# Replacements in a nanobody modelled against MntR

Target, the bacterial transcriptional regulator MntR: MGECVSSNESMEMYLETIYLLEKSNGHAHSVDIGKELGVTKASVTKATKHLKEDGYIIKEPYGSINLTKKGRELSKSIYKKHKIITLYLEHTLKVTTKVAEENACRLEHVLTDELFDAICRYLNSNNIKTSF

Starting binder, a nanobody (VHH): QVQLVESGGGLVQPGGSLRLSCAASRSISLFRYTGWYRQAPGKERESVASHYLRLGIKYADSVKGRFTISRDNAKNTVYLQMNSLKPEDTAVYYCTTRDRFGRGDSWGQGTQVTVSS

Predicted structure:
């Protein structure tokens, strides 16, 4: 039942998917994005139009999609949030990695910057290493 | 829904090695995690090794340095190389994965590993 991201948070989900496909294959295609997210071609087209308009992606020949610098920075930020929240939950609440990862996946899209910064300060002040 | 099939279990003497395989029915390279659990008689199922997409590889303390998880994405297969096997490693070993949407885990049927002289 537990989805990582609800439907209205899907823009970050798209960016993360594009980022991961880029890392794996060198590029992302609309068909692969749709396959990975379980959404229609029309949904991918609509979402990538918005991402392009907001400056997060560029559309390249032959249906290929790449992140802009802005898009890559945001995707890396989400990726970093996942790691930090997982670490926080594991070390402070003593839950398993599986439980921490599942909840980090849900939390990374909804935490305010203020709370995330507080988590980072807590980990640093307790000498908890954030490298993976 | 992905199907997972484990193989490579068997009887081995202490100090020996085995390599377990887990064949997936489709690509799982972008799943949130893939990994191995085990269950010994009378015990709860426990994590052995997992590869988290965004966290990297995690091992149980009891197997660190002896077991190695790896994968071959072209074959949709995850491996567990088990070296320096001990009698306490005797268990049914299960392959498991979770898709990107976090809907329930997929599990294989398991493969028996027995470490005994």
């Amino acid at each position: 039942m537990g989805e990582c991201v609800s439907s209205n948070e899907s823009m970050e989900m798209y960016l993360e998917t594009i980022y991961l496909l880029e890392k794996s294959n060198g590029h992302a295609h609309s068909v692969d994005i749709g396959k990975e997210l379980g959404v229609t071609k029309a949904s991918v087209t609509k979402a990538t139009k918005h991402l392009k308009e907001d400056g997060y992606i560029i559309k390249e020949p032959y249906g290929s999609i790449n992140l802009t610098k802005k898009g890559r920075e945001l995707s890396k930020s989400i990726y970093k949030k996942h790691k930090i929240i997982t670490l926080y939950l594991e070390h402070t609440l003593k839950v398993t990695t599986k439980v921490a990862e599942e909840n980090a996946c849900r939390l990374e899209h909804v935490l305010t910057d203020e709370l995330f910064d507080a988590i980072c300060r807590y980990l640093n002040s307790n000498n908890i290493k954030t490298s993976f | 829904q992905v199907q997972l099939v484990e193989s490579g279990g068997g009887l081995v003497q202490p100090g020996g090695s085995l390599r377990l395989s887990c064949a997936a029915s489709r690509s799982i390279s972008l799943f949130r995690y893939t990994g191995w659990y085990r269950q010994a008689p009378g015990k709860e199922r426990e994590s052995v090794a997992s590869h988290y997409l965004r966290l990297g590889i995690k091992y149980a303390d009891s197997v660190k340095g002896r077991f190695t998880i790896s994968r071959d994405n072209a074959k949709n297969t995850v491996y567990l190389q088990m070296n320096s096997l001990k009698p306490e490693d005797t268990a049914v070993y299960y392959c498991t994965t979770r898709d990107r949407f976090g809907r329930g885990d997929s599990w294989g049927q398991g493969t028996q590993v027995t470490v005994s002289s």

The site was largely helical. In the starting complex, the binder's CDR2 lay against target Tyr79, His82, Lys83 and Thr86 and reached the acidic Glu16 and Glu108. CDR1 and CDR3 touched nonpolar target residues such as Met13, Leu21 and Leu37, and all three loops met the charged helix bearing target Lys98, Glu101 and Glu102.

All structures and outcomes described here were computed, and none was measured in an experiment. Residues are numbered sequentially along each chain, without an antibody numbering scheme. Each round made replacements in the template, meaning the best binder up to that point, and was compared with it.

## Round 1: L53W/R54F

The CDR2 replacements L53W/R54F weakened the modelled interaction. Binder Leu53 had rested on target Leu20, with a backbone hydrogen bond to Tyr79. Binder Arg54 had formed salt bridges with target Glu16 and Glu108, lain against Tyr79 and His82, and hydrogen-bonded to His82.

The variant could not be placed reliably and was dropped. Phenylalanine offers the acids no polar partner, and tryptophan may have been too bulky, but neither effect was tested alone.

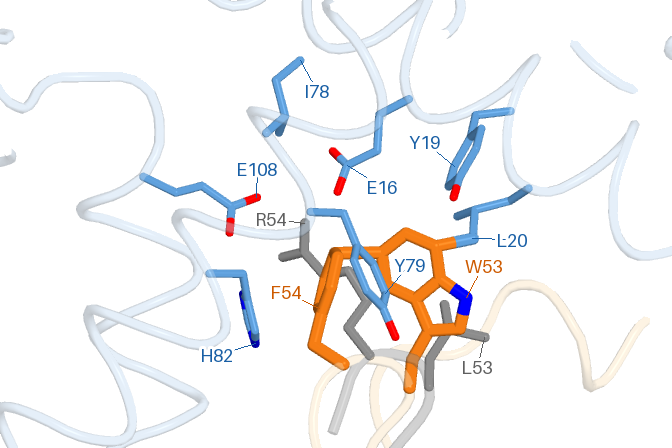
L53W/R54F near target Glu16, Leu20, Tyr79, His82 and Glu108, with old side chains in gray, new ones in orange and target residues in blue. Throughout, dashed lines are the polar contacts of just the one model drawn; the description keeps to bonds found in a majority of the models.

## Round 2: Y52H/R98H

Y52H/R98H was computed to be unfavorable, so the starting design remained the template. In CDR2, Tyr52 had covered target Thr97, Lys98 and Glu101 and hydrogen-bonded to the Lys98 backbone. In CDR3, Arg98 had paired with target Glu102, despite sitting near the like charge of target Lys98.

No dependable model of the new complex emerged. Histidine is shorter than either residue and mostly uncharged, so it may have failed in either role.

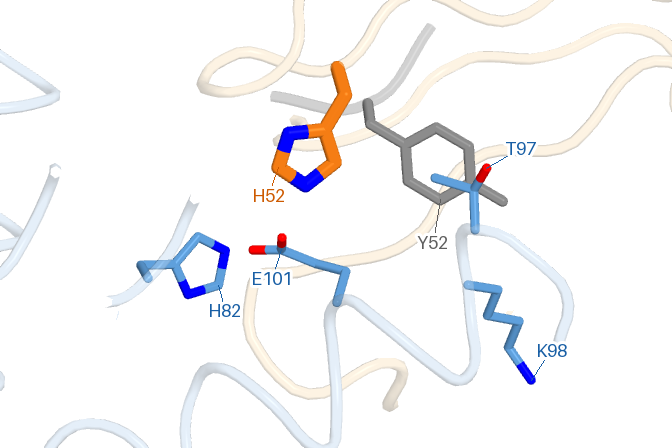
Y52H beside target Thr97, Lys98 and Glu101.

## Round 3: K58R/F101R

K58R/F101R was predicted to be beneficial and became the template. Lys58 in CDR2 had only grazed target Thr97, whereas Arg58 formed a salt bridge with target Glu90, plausibly through its longer reach. In CDR3, Phe101 had leaned on target Met13 and Leu37, while Arg101 found no consistent partner in this model. Binder Arg32 also gained packing against target Glu101.

The new salt bridge offered the simplest explanation, although the two replacements were not separated.

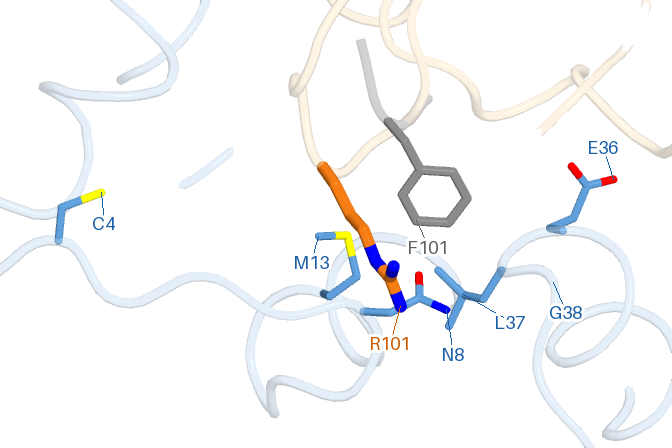
F101R with target Met13, Glu36, Leu37 and Gly38.

## Round 4: L30I/L55V

With L30I/L55V, the modelled interaction got stronger, and both replacements were carried forward. In the template, CDR1 Leu30 had touched target Thr17, Leu20 and Glu36, with a backbone hydrogen bond to Glu36. Ile30 lacked that bond and sat against target Leu20, Leu21 and Glu36. In CDR2, Leu55 had contacted target Lys83, Thr86 and Glu101, of which the smaller Val55 kept only Thr86.

The gains appeared elsewhere in CDR1. Binder Arg26 settled against target Lys35 and formed a salt bridge with Glu36, and binder Ser29 hydrogen-bonded to target Ser24. One or both β-branched side chains may have helped the loops seat differently.

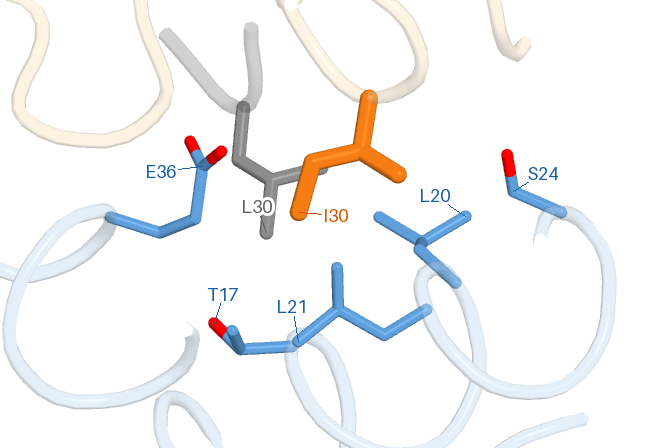
L30I among target Thr17, Leu20, Leu21, Ser24 and Glu36.

## Round 5: R32T

The single CDR1 replacement R32T was predicted to be strongly deleterious and was discarded. Binder Arg32 had made a salt bridge with target Glu101 and rested against Cys105. With threonine there, the binder's placement became uncertain. A short, neutral side chain presumably could neither reach this acidic stretch of helix nor complement its charge.

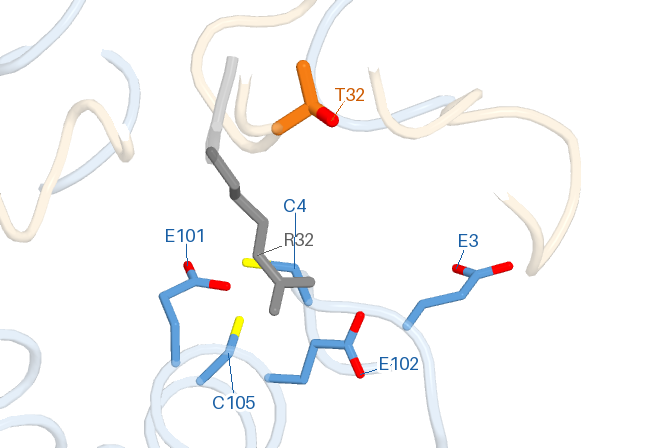
R32T near target Glu101, Glu102 and Cys105.

## Round 6: R54K/G102Y

R54K/G102Y made the modelled interaction much weaker, and the template stood. Binder Lys54 kept the salt bridges to target Glu16 and Glu108 and the packing on Tyr79 and His82, losing only the hydrogen bond to His82. In CDR3, Gly102 had brushed target Glu3, and Tyr102 made no lasting contact.

Packing was also lost between binder Arg26 and target Lys35, and between binder Arg100 and target Leu20. These modest changes did not readily explain so large a drop. Replacing a flexible glycine may have disturbed CDR3.

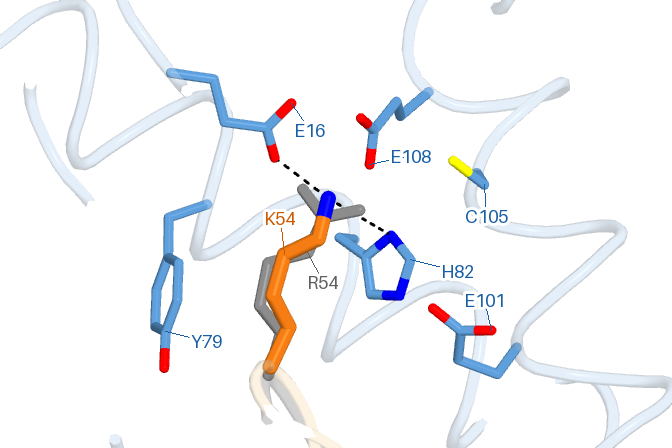
R54K with target Glu16, Tyr79, His82 and Glu108.

## Round 7: R54Y

On its own, R54Y was computed to be favorable, and it entered the template. Binder Tyr54 gave up arginine's salt bridges and its hydrogen bond to target His82. It instead hydrogen-bonded to target Glu16 and packed against Glu16, Tyr79, His82 and Lys83. Neighboring binder Val55 gained contact with target Lys83 and Leu87, while binder Tyr33 lost its hydrogen bond to target Lys98.

Position 54 therefore did not need a positive charge. The ring probably fitted the helical surface well, while the hydroxyl still gave Glu16 a partner.

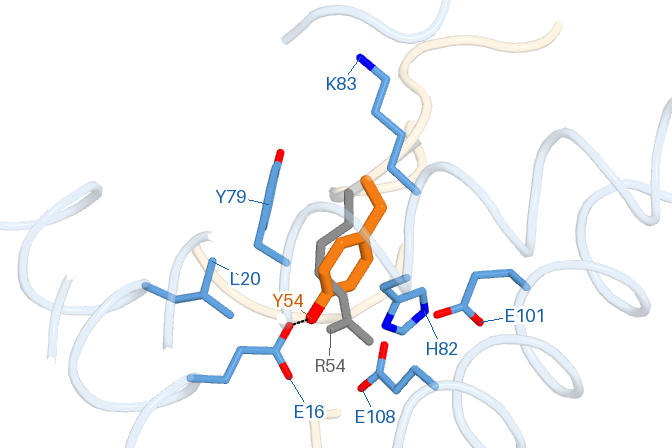
R54Y among target Glu16, Tyr79, His82 and Lys83.

## Round 8: R26D/R101F

R26D/R101F was computed to be highly unfavorable and was not kept. Binder Asp26 formed a salt bridge with target Lys35, in place of arginine's packing there and its bridge to Glu36. Binder Arg101 had by now come to lie on target Leu37 and Gly38, whereas Phe101 touched Met13, Glu36 and Leu37. Binder Tyr33 regained its hydrogen bond to target Lys98.

The contacts alone did not account for the result. Removing two positive charges and adding a negative one may have suited this glutamate-rich site poorly.

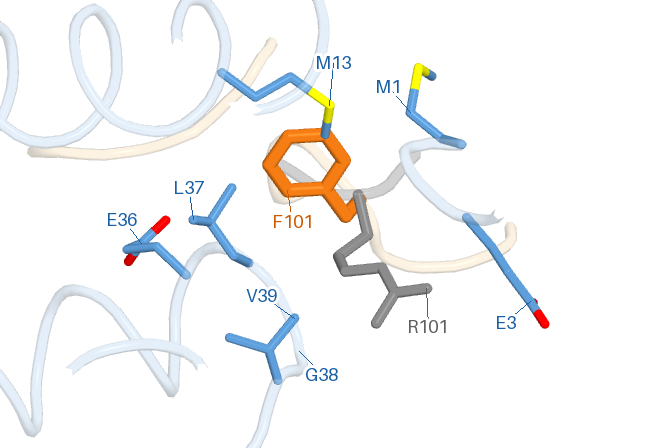
R101F beside target Met13, Glu36, Leu37 and Gly38.

## Round 9: Y52D/R101K

The modelled interaction got far weaker with Y52D/R101K, leaving the template unchanged. Binder Asp52 still touched target Thr97 and Glu101, but it lost tyrosine's contacts with Lys98 and brought a negative charge close to Glu101. Binder Lys101 left target Leu37 and Gly38 for Met13 and Cys105, forming salt bridges with Glu16 and Glu108 and a hydrogen bond with His109.

The whole binder shifted. Its Tyr33, Tyr37 and Tyr54 gained contacts, but its Arg26 let go of target Lys35 and Glu36. Charge repulsion, the pull of lysine toward new partners, or both may have driven the move.

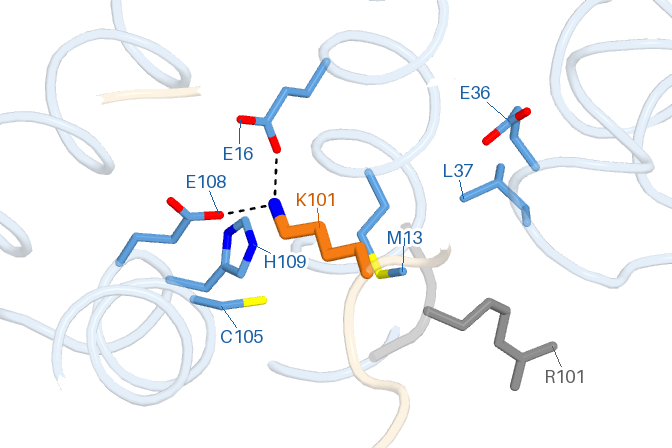
R101K with target Met13, Glu16, Cys105, Glu108 and His109.

## Round 10: D105Y

D105Y, in CDR3, was predicted to be deleterious and was set aside. Binder Asp105 had formed a salt bridge with target Lys98, whereas Tyr105 lay against that lysine and hydrogen-bonded to target Glu102. Binder Arg98 gained packing on Glu102, but binder Arg32 lost the salt bridge it had made with that residue, and binder Tyr33 came away from target Lys98. The ring's contacts apparently did not make up for the lost charge pairs.

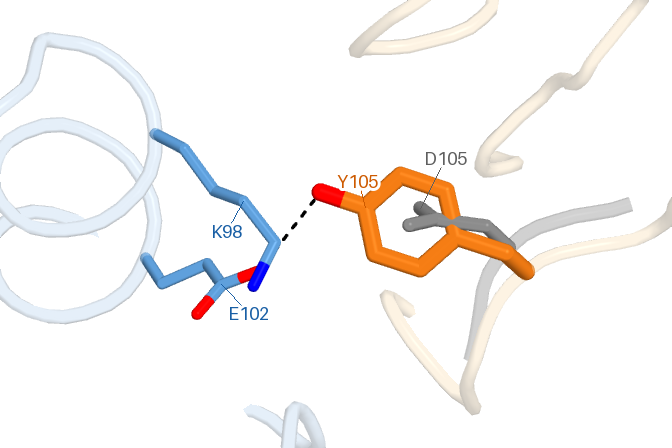
D105Y next to target Lys98 and Glu102.

## Round 11: Y54T/R101F

Y54T/R101F greatly weakened the modelled interaction, and neither replacement was retained. Binder Thr54 still touched target Tyr79, His82 and Lys83 but no longer reached Glu16. Binder Phe101 rested on target Leu37 and Gly38 as arginine had, and the salt bridge from binder Arg32 to target Glu102 disappeared. The cost may have come from the shorter side chain at 54, the missing charge at 101, or both.

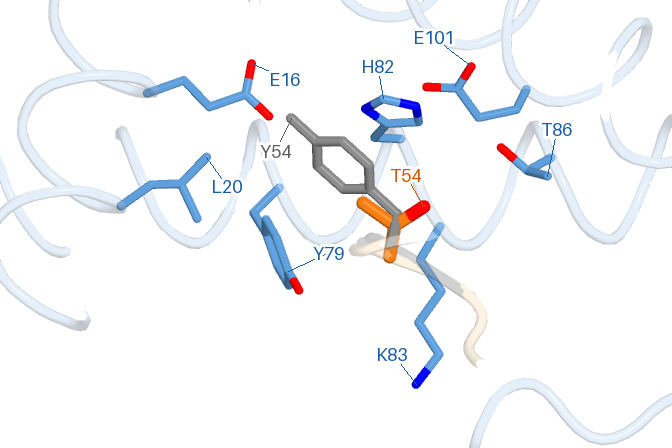
Y54T among target Glu16, Tyr79, His82 and Lys83.

## Round 12: R32Y/R98H

R32Y/R98H was predicted to be severely deleterious, so the template stayed. Binder Arg32 had bridged target Glu101 and Glu102 and touched Cys105, while binder Arg98 had also paired with Glu102. The variant's position was too uncertain for contacts to be read. Losing both arginines probably left these acids without countercharges, in line with the result for R32T.

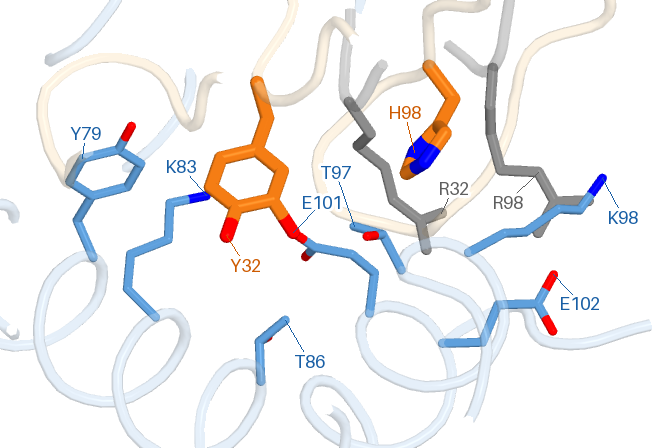
R32Y/R98H with target Thr97, Lys98, Glu101 and Glu102.

## Round 13: Y54T/D105E

The pair Y54T/D105E was computed to be very unfavorable and went no further. In the template, binder Tyr54 had hydrogen-bonded to target Glu16, and binder Asp105 had paired with target Lys98. No trustworthy arrangement was found for the variant. Glutamate preserved the charge at 105, which cast suspicion on threonine, although its own extra length could also have mattered.

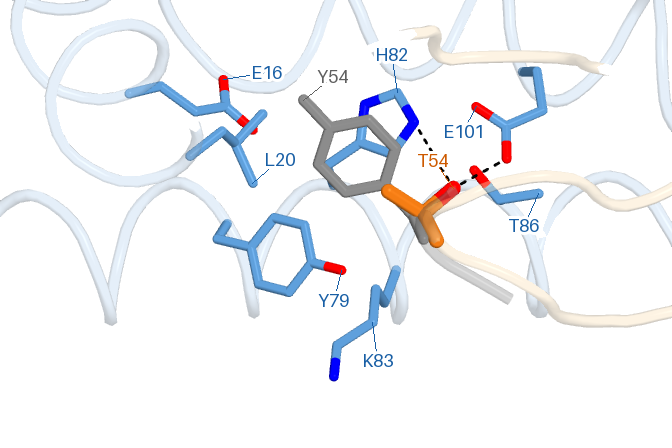
Y54T near target Glu16, Leu20, Tyr79 and His82.

## Round 14: R26E/R101Y

After R26E/R101Y, the modelled interaction was much weaker, and the template was kept. Binder Glu26 held neither of arginine's target partners, Lys35 and Glu36, and may have been repelled by the latter. Binder Tyr101 retained the packing on target Leu37 and Gly38 and added Glu36, while binder Arg32 lost its bridge to target Glu102. As in round 8, reduced positive charge was a plausible cause.

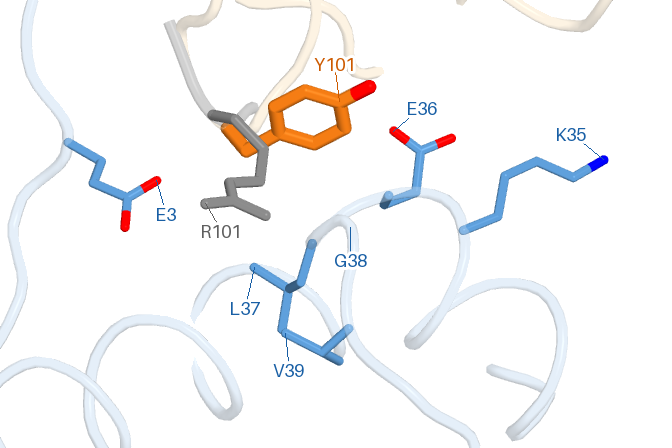
R101Y beside target Glu36, Leu37 and Gly38.

## Round 15: Y54T/R98Y

Y54T/R98Y was predicted to be strongly deleterious and was not adopted. It removed both the binder ring that had reached target Glu16 and an arginine that had paired with target Glu102. The complex could not be modelled with confidence. Every design containing Thr54 fared far worse than its template, but each also carried a second replacement.

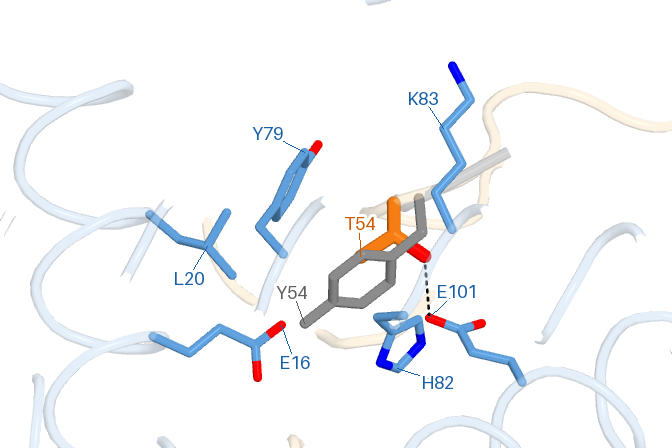
Y54T with target Glu16, Tyr79, His82, Lys83 and Glu101.

## Round 16: R26Y

R26Y was predicted to be neutral, and the template kept its arginine. Binder Tyr26 preserved the packing against target Lys35 but lacked the salt bridge to Glu36. That bridge thus seemed dispensable when a large, uncharged side chain could still lie along the lysine.

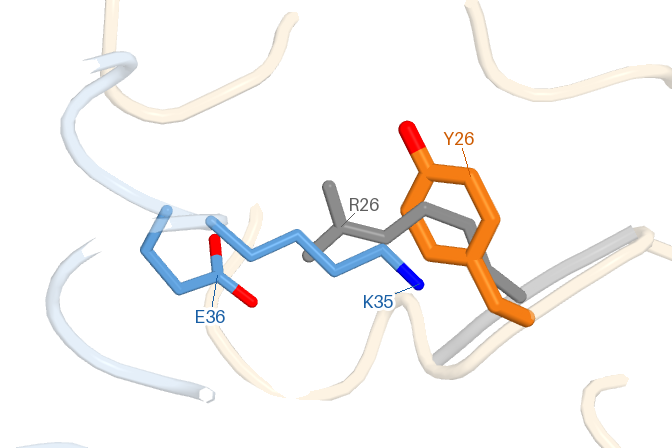
R26Y next to target Lys35 and Glu36.

## The final design

The best design overall was the template from round 7: QVQLVESGGGLVQPGGSLRLSCAASRSISIFRYTGWYRQAPGKERESVASHYLYVGIRYADSVKGRFTISRDNAKNTVYLQMNSLKPEDTAVYYCTTRDRRGRGDSWGQGTQVTVSS

It carried L30I/R54Y/L55V/K58R/F101R. Its modelled interaction was far stronger than that of the starting nanobody, and its interface was predicted with moderate confidence.

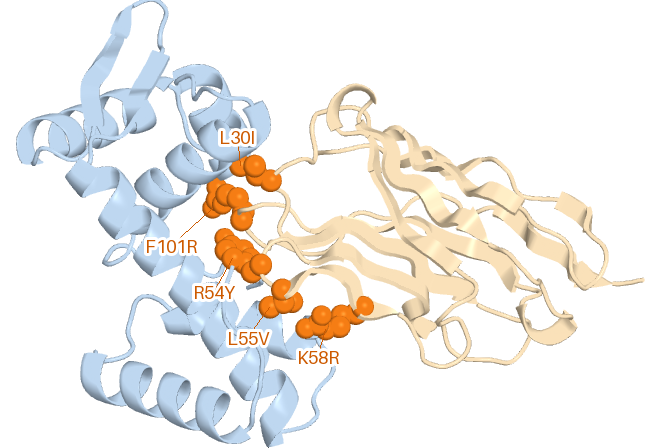
The final complex, with MntR in pale blue, the binder in pale orange and the side chains that differ from the start as orange spheres.

## What the predictions favored against MntR

The predictions favored matched charges along the target helix bearing Lys98, Glu101 and Glu102. Single replacements supported binder Arg32 facing the glutamates and binder Asp105 facing the lysine. Support for binder Arg98 and Tyr52 on the same helix came only from paired replacements, as did that for binder Arg58 beside target Glu90 and binder Arg101 over target Leu37 and Gly38.

At binder position 54, the preferred residue was tyrosine, which packed against target Tyr79, His82 and Lys83 while hydrogen-bonding to Glu16. Branched nonpolar side chains, binder Ile30 and Val55, were favored together, near target Leu20 and Thr86 respectively. Binder position 26 accepted either arginine or tyrosine against target Lys35.

The predictions argued directly against threonine at binder position 32 and tyrosine at 105. Less certainly, because these came in pairs, they argued against acids at 26 or 52, threonine at 54, a bulky residue in place of Gly102, and giving up the arginines at 98 or 101.